A binder at this site faced a mixed chemical problem: covering nonpolar side chains while finding partners for the histidines, charged groups and exposed loop backbone among them. The target was a staphylococcal AraC effector-binding domain-containing protein, and the starting design was a 68-residue, three-helix minibinder. All structures and binding outcomes were computational predictions, not measurements.

Target sequence: MEYQLQQLASLTLVGIKETYENGRQAQQHIAGFWQRCYQEGVIADLQLKNNGDLAGILGLCIPELDGKMSYMIAVTGDNSADIAKYDIITLASSKYMVFEAQGAVPKAVQQKMEEVHHYIHQYQANTVKSAPFFELYQDGDTTSEKYITEIWMPVKG

Starting binder sequence: MTQAELEALFKKKLVKGAKKLSKETGSEFADVFFAFQLYGDPQPNLTPEENLAQADEIIKETFKVYLQ

Structure prediction before any mutation:
Amino acid sequence: MEYQLQQLASLTLVGIKETYENGRQAQQHIAGFWQRCYQEGVIADLQLKNNGDLAGILGLCIPELDGKMSYMIAVTGDNSADIAKYDIITLASSKYMVFEAQGAVPKAVQQKMEEVHHYIHQYQANTVKSAPFFELYQDGDTTSEKYITEIWMPVKG
Amino acid sequence: MTQAELEALFKKKLVKGAKKLSKETGSEFADVFFAFQLYGDPQPNLTPEENLAQADEIIKETFKVYLQ
């Protein structure tokens, strides 16, 4: 499976986080969460706060110690005055495996994420670490068969 | 059993396996447990016994990768 290795410095993420009992519950609710954020103007507001450290909107999966899963819709941001209504987290510096999902959202991303999970479990289970992993949605036509979503999986080292 | 009870037993197996693998390899428990969770949750189309056997398989396969 093809991927690139990338290093990120520590970044500030600004967004809205929801916590689910497990990955199954998260999968049932994530699409509705995105829809509400669009309908309520949250996505547009987050875009205004995006500082460009990562060029796009993140769909971030945060593993919790008790097996719960948090999901955060976020941008990289600065510690500016007009973010008090949002959840703020620090994304620690880390190395990542970066995979590309080509095709219309969400189907291409869902299929690629399944392939990535199987690949990691089969070949890379000892290289991943318990840290947030994310999808990066850059500006573009998400209905296009040529649209590229990036999948960022944190690794040791 | 209920779905909630199955999920608790499944998680309990993964926690126990992660403690064992962490101790045997010196790896961080959280990293091992995360690797197990990438395999997924109990599936509704499988019996409770089949789901719990899958937890055992997840642990076994992850041990193989760590020890290679």

Each design made replacements in the best binder so far, termed the parent sequence, and was compared with it.

## Design 1

Replacing Tyr66 with Phe, in helix 3, lowered predicted binding. Both rings rested against target Ala125 and Asn126. Elsewhere, binder Asp31 gained a salt bridge to target Lys156, but binder Glu61 and Val65 lost contact with target His121 and Asn126, respectively. Removing the hydroxyl may have altered how the helix sat.

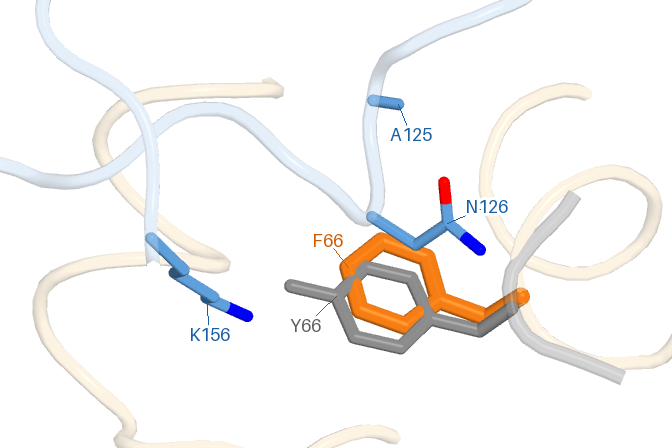
Tyr66 to Phe beside target Ala125, Asn126 and Lys156, with the old side chain gray, the new one orange and target residues blue. Only one of the repeated predictions is pictured each time, with dashes for its possible hydrogen bonds; the text counts only contacts that most of the models share.

## Design 2

The Glu61 to Gln variant was predicted to engage the target more strongly than the parent sequence did. In helix 3, Glu61 had simply lain against target His121. Gln kept that contact and added hydrogen bonds to target Gln122, including its backbone. An amide can donate a hydrogen bond where a carboxylate cannot, which probably explained the gain. This design became the parent sequence.

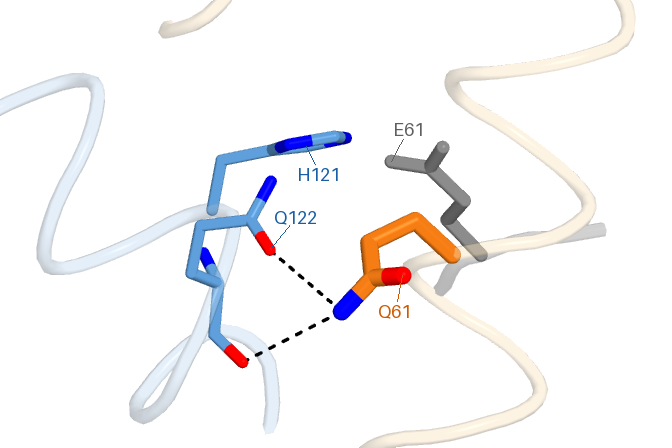
Glu61 to Gln beside target His121 and Gln122.

## Design 3

The Lys12 to Glu variant was about level with the parent sequence in predicted binding. Neither side chain at this helix 1 position made lasting contact with the target, consistent with tolerance of the charge reversal. It was not retained.

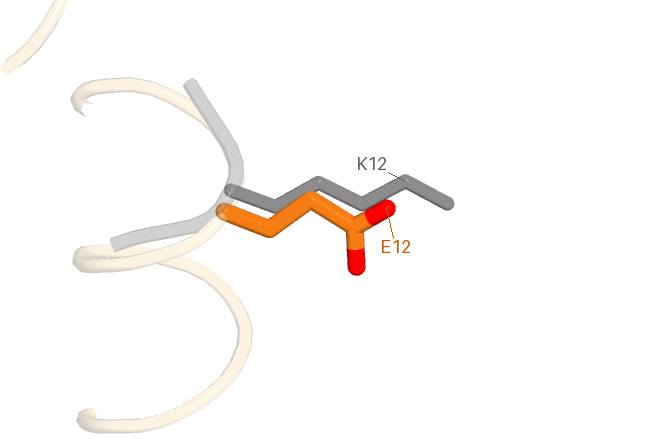
Lys12 to Glu, with no target residue close enough to be drawn.

## Design 4

Together, Gln3 to Glu and Leu38 to Gln pushed predicted binding sharply downward, and the binder could not be placed reliably. Gln3, in helix 1, had only grazed target Arg24. Leu38, in helix 2, had nestled among target His117, Ile120, Phe133 and Met153, with a backbone hydrogen bond to His117. A polar amide in this largely nonpolar patch was the likelier cause, although neither replacement was tested alone.

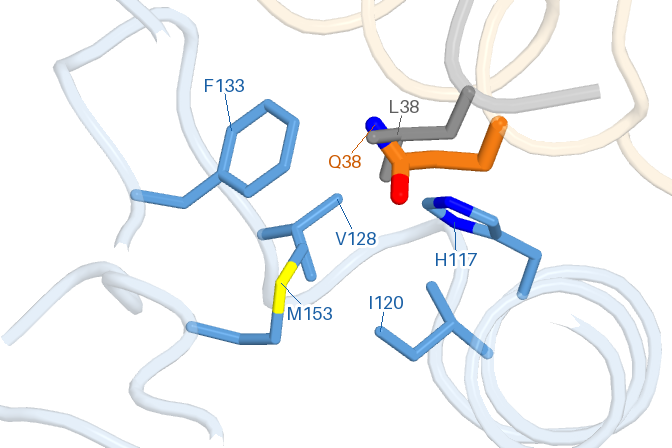
Leu38 to Gln among target His117, Ile120, Val128, Phe133 and Met153.

## Design 5

Predicted binding deteriorated with Ile58 to Leu, in helix 3. Ile had only brushed target His121, whereas Leu rested against it, so the contacts did not explain the loss.

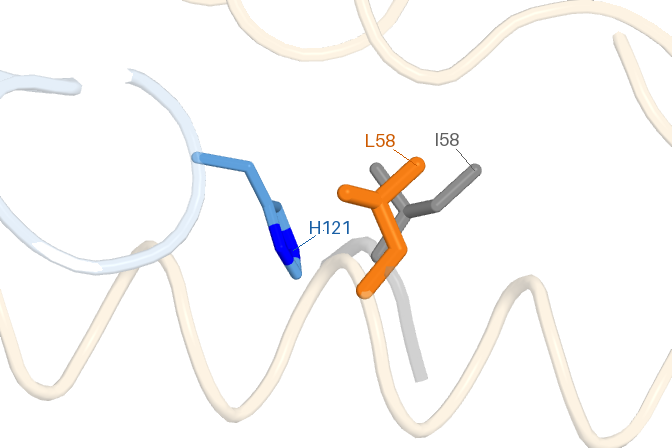
Ile58 to Leu beside target His121.

## Design 6

The combined effect of Asp31 to Glu and Thr62 to Gly was a large reduction in predicted binding, with no dependable bound arrangement. Asp31, in helix 2, had contacted target Lys129 and Lys156 and hydrogen-bonded to the backbone of target Ser130. Thr62 had lightly touched target His121 and Ala125. The longer Glu may have misplaced the carboxylate, or Gly may have loosened helix 3.

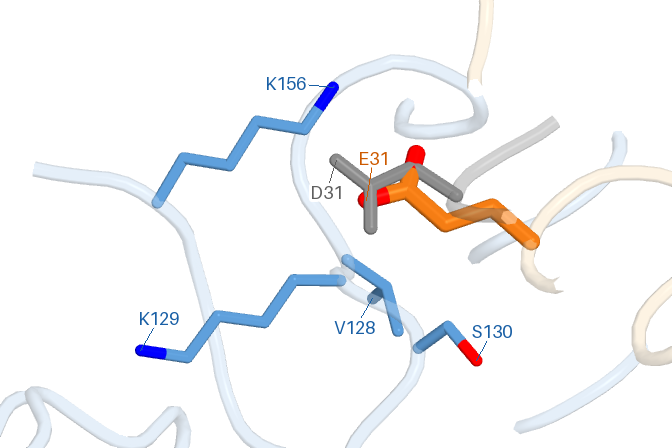
Asp31 to Glu near target Val128, Lys129, Ser130 and Lys156.

## Design 7

Replacing Tyr66 with Thr caused a large loss of predicted binding and left the binder's position uncertain. In this parent sequence, Tyr66 lay against target Ala125 and Asn126 and hydrogen-bonded to target Lys156. Phe had kept only the ring, and Thr offered a hydroxyl with much less reach, suggesting that both ring and distal hydroxyl mattered.

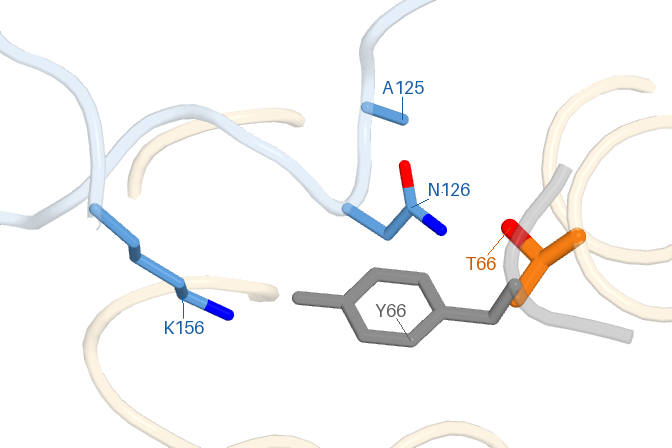
Tyr66 to Thr beside target Ala125, Asn126 and Lys156.

## Design 8

The variant combining Leu6 to Val and Tyr39 to Glu was predicted to engage the target far more strongly than the parent sequence did. Position 6, in helix 1, had no persistent target contact with either residue. In helix 2, Tyr39 had leaned on target His121, and Glu kept that contact while hydrogen-bonding to target His118 and His121. Binder Thr62 also gained a hydrogen bond to His121, while binder Leu38 lost its backbone bond to target His117 and its contact with target Met153.

A carboxylate is a good acceptor for histidine NH groups, making Glu39 the more plausible source of the gain, though it was not separated from Val6. Both replacements were carried forward.

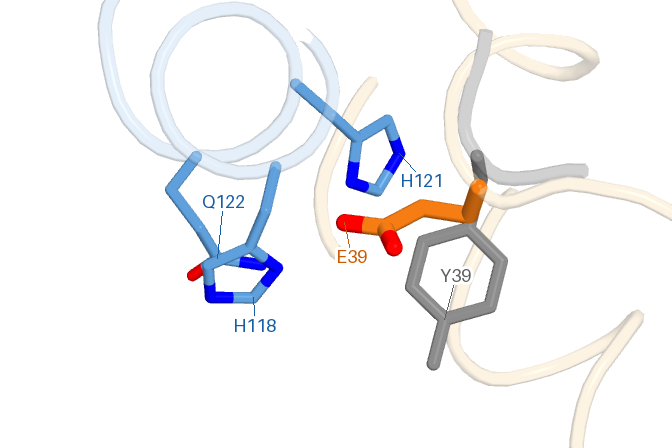
Tyr39 to Glu beside target His118, His121 and Gln122.

## Design 9

The variant with Phe10 to Trp and Gln43 to Asp was a stronger predicted binder than the parent sequence. Neither position, in helix 1 and a loop respectively, made sustained target contact before or after, although binder Leu38 now rested against target His121. The benefit may have been indirect and could not be assigned to either replacement. Both entered the parent sequence.

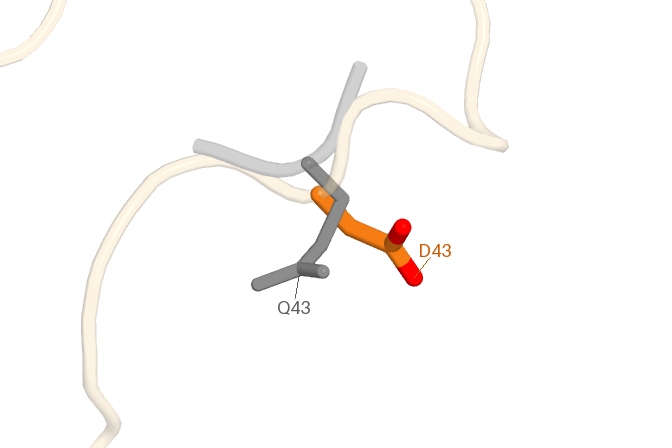
Gln43 to Asp, with no target residue close enough to be drawn.

## Design 10

Glu39 to His pushed predicted binding steeply downward. Glu had hydrogen-bonded to target His118 and His121, whereas the new ring merely skimmed His121. Binder Leu38 regained its backbone bond to target His117, but His121 lost its contact with Leu38 and its hydrogen bonds with binder Ile58 and Thr62. The carboxylate thus appeared to support a wider network around His121.

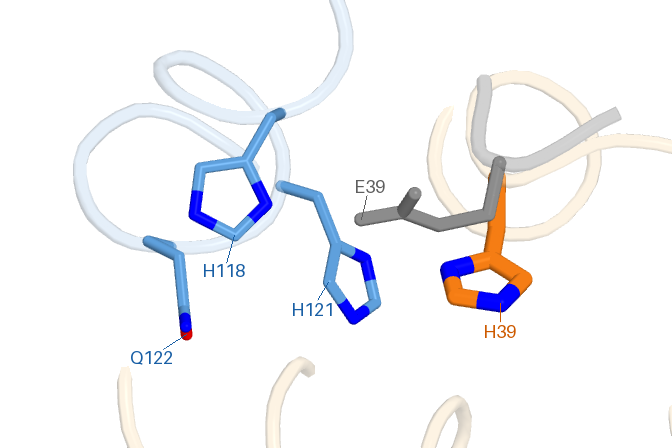
Glu39 to His beside target His118, His121 and Gln122.

## Design 11

Predicted binding held about steady with Ser22 to Ala and Asn45 to Asp. These helix 1 and loop positions formed no stable target contacts in either design. The parent sequence was kept.

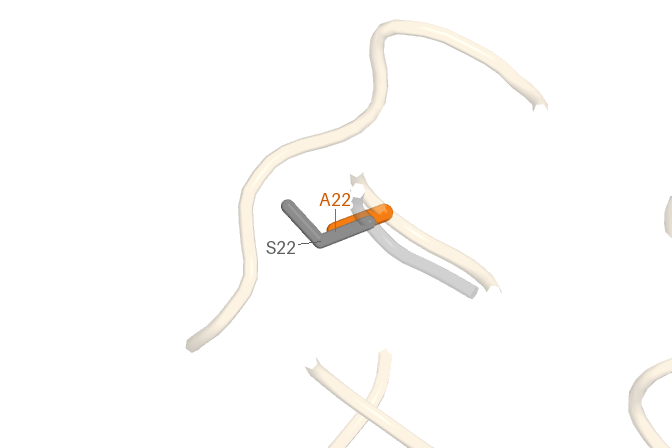
Ser22 to Ala, with no target residue close enough to be drawn.

## Design 12

The effect of Leu9 to Ala on predicted binding was essentially neutral. Neither residue engaged the target consistently from helix 1, so the larger side chain seemed dispensable for the interface. The replacement was not adopted.

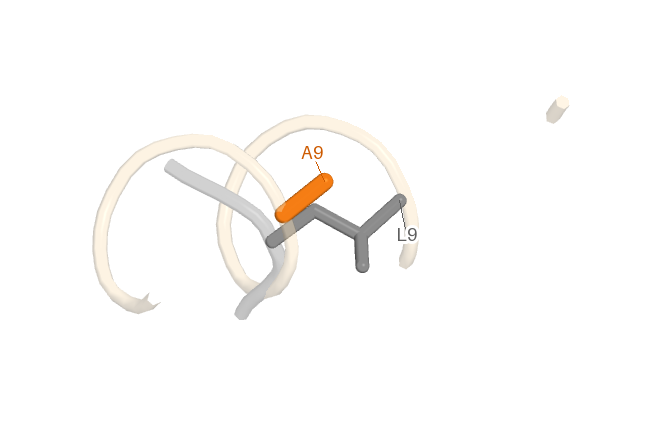
Leu9 to Ala, with no target residue close enough to be drawn.

## Design 13

Combining Asp31 to Gln with Glu39 to Pro produced a large loss of predicted binding. Gln31 hydrogen-bonded to target Lys156 but gave up the contacts of Asp with target Lys129 and Ser130. Pro39 touched target His121 without the hydrogen bonds of Glu to either histidine. Binder Tyr66 exchanged its bond to Lys156 for one to the backbone of target Ala125. Helix 2 had lost both acidic anchors, and proline may also have strained it, but these effects were not separable.

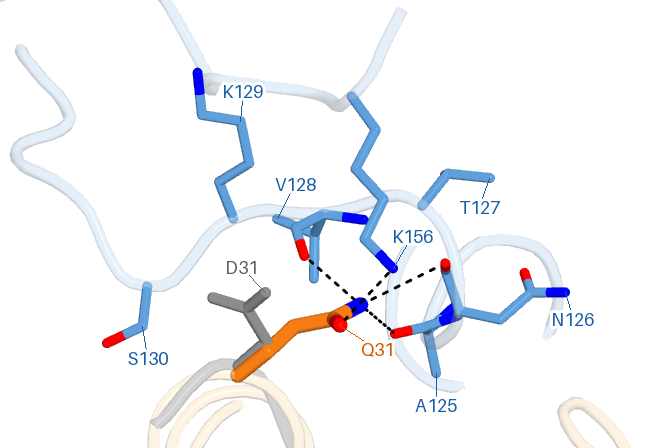
Asp31 to Gln near target Val128, Lys129, Ser130 and Lys156.

## Design 14

The variant with Ser22 to Ala alone was predicted to engage the target about as strongly as the parent sequence did. As in design 11, neither side chain maintained a target contact, and the replacement was not kept.

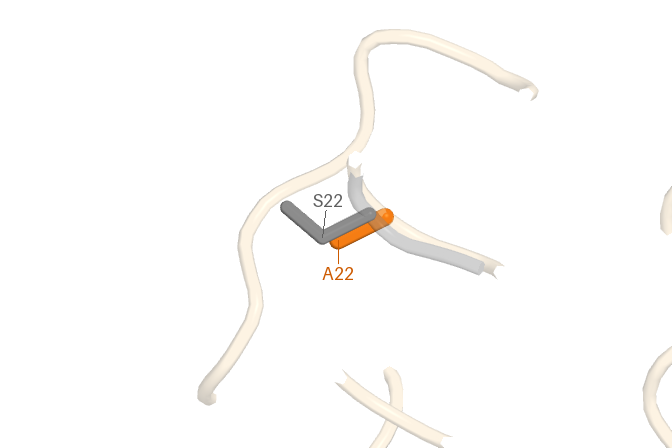
Ser22 to Ala, with no target residue near enough to appear.

## Design 15

The Gln61 to Met variant was a weaker predicted binder than the parent sequence. Met still lay against target His121 but lost the contact with target Gln122 and the hydrogen bond to its backbone. Like the original Glu, Met lacked a side-chain donor, supporting the inference that the amide mattered.

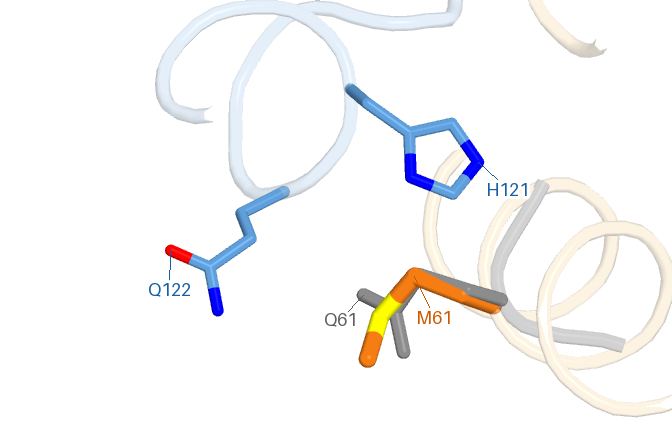
Gln61 to Met beside target His121 and Gln122.

## Design 16

Asp43 to Tyr with Ile58 to Val drove predicted binding far downward. Tyr43 grazed target Arg24, where Asp had made no regular contact. Val58 preserved both the packing of Ile against target His121 and its backbone hydrogen bond. However, binder Glu39 lost its hydrogen bond to His121 and its packing against target His118. Either replacement might have disturbed that network.

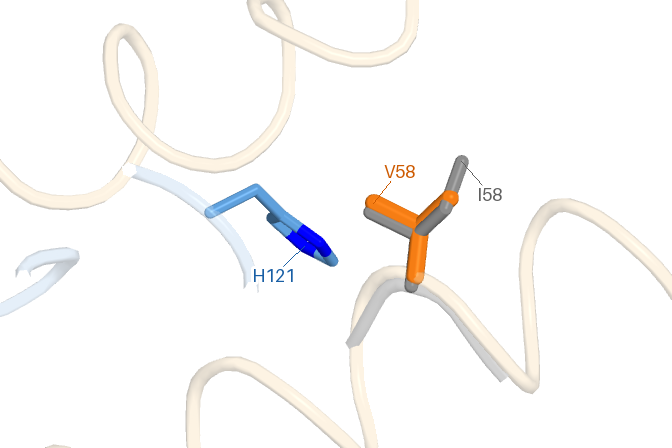
Ile58 to Val beside target His121.

## Design 17

Predicted binding deteriorated greatly with Lys11 to Leu and Ile58 to Leu. In helix 1, Lys11 had made slight contact with target Asp66, which Leu did not sustain. Leu58 kept the backbone hydrogen bond to target His121 but no longer lay against it, and binder Leu38 regained its backbone bond to target His117. Leu58 had already been unfavorable alone in an earlier parent sequence, but removing a positive charge near Asp66 may also have contributed.

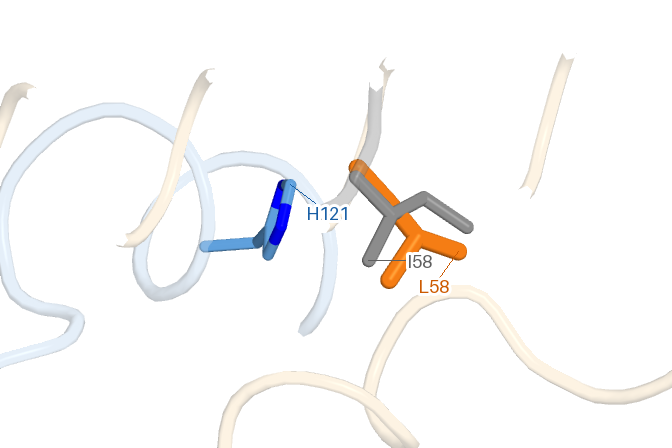
Ile58 to Leu next to target His121.

## What the predictions favored

The best binder was design 9, carrying Leu6 to Val, Phe10 to Trp, Tyr39 to Glu, Gln43 to Asp and Glu61 to Gln. It was predicted to bind far better than the starting design, with a confidently modelled interface.

Final binder sequence: MTQAEVEALWKKKLVKGAKKLSKETGSEFADVFFAFQLEGDPDPNLTPEENLAQADEIIKQTFKVYLQ

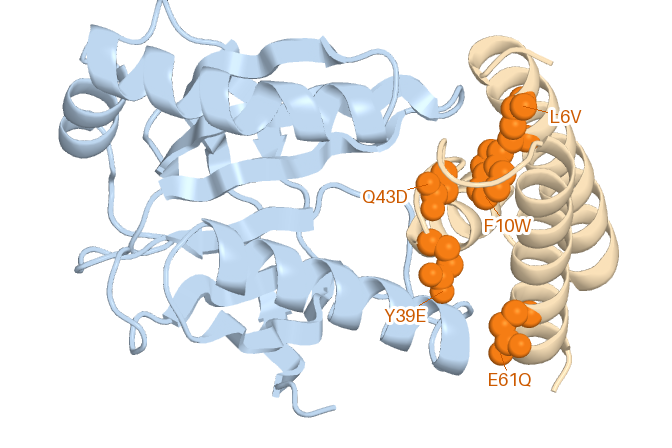
The final complex, with the target pale blue, the binder pale orange and side chains differing from the start as orange spheres.

On binder helix 2, the predictions favored nonpolar side chains flanked by acids. Phe34 lay against target Pro63, Val128 and Phe133, and Leu38 against target His117, Ile120 and His121. Glu39 bridged target His118 and His121, while Asp31 met the target's Ser130 backbone and nearby lysines. Phe34 was never varied, and positions 31 and 38 changed only alongside others, so their requirements were less certain.

On helix 3, the predictions favored Ile58 and Thr62 beside target His121, a donating amide at position 61 for target Gln122, and Tyr66 to cover target Ala125 and Asn126 while reaching Lys156. Binder Glu7, Asp41 and Pro42, all unvaried, held target Arg24 through a salt bridge and hydrogen bonds.

The predictions argued against removing the carboxylate at binder position 39, the amide at 61 or the phenol at 66, against Leu at 58, and more tentatively against a polar residue at 38. The replacements tried at positions 9, 12, 22 and 45, which lacked lasting target contacts, made little predicted difference.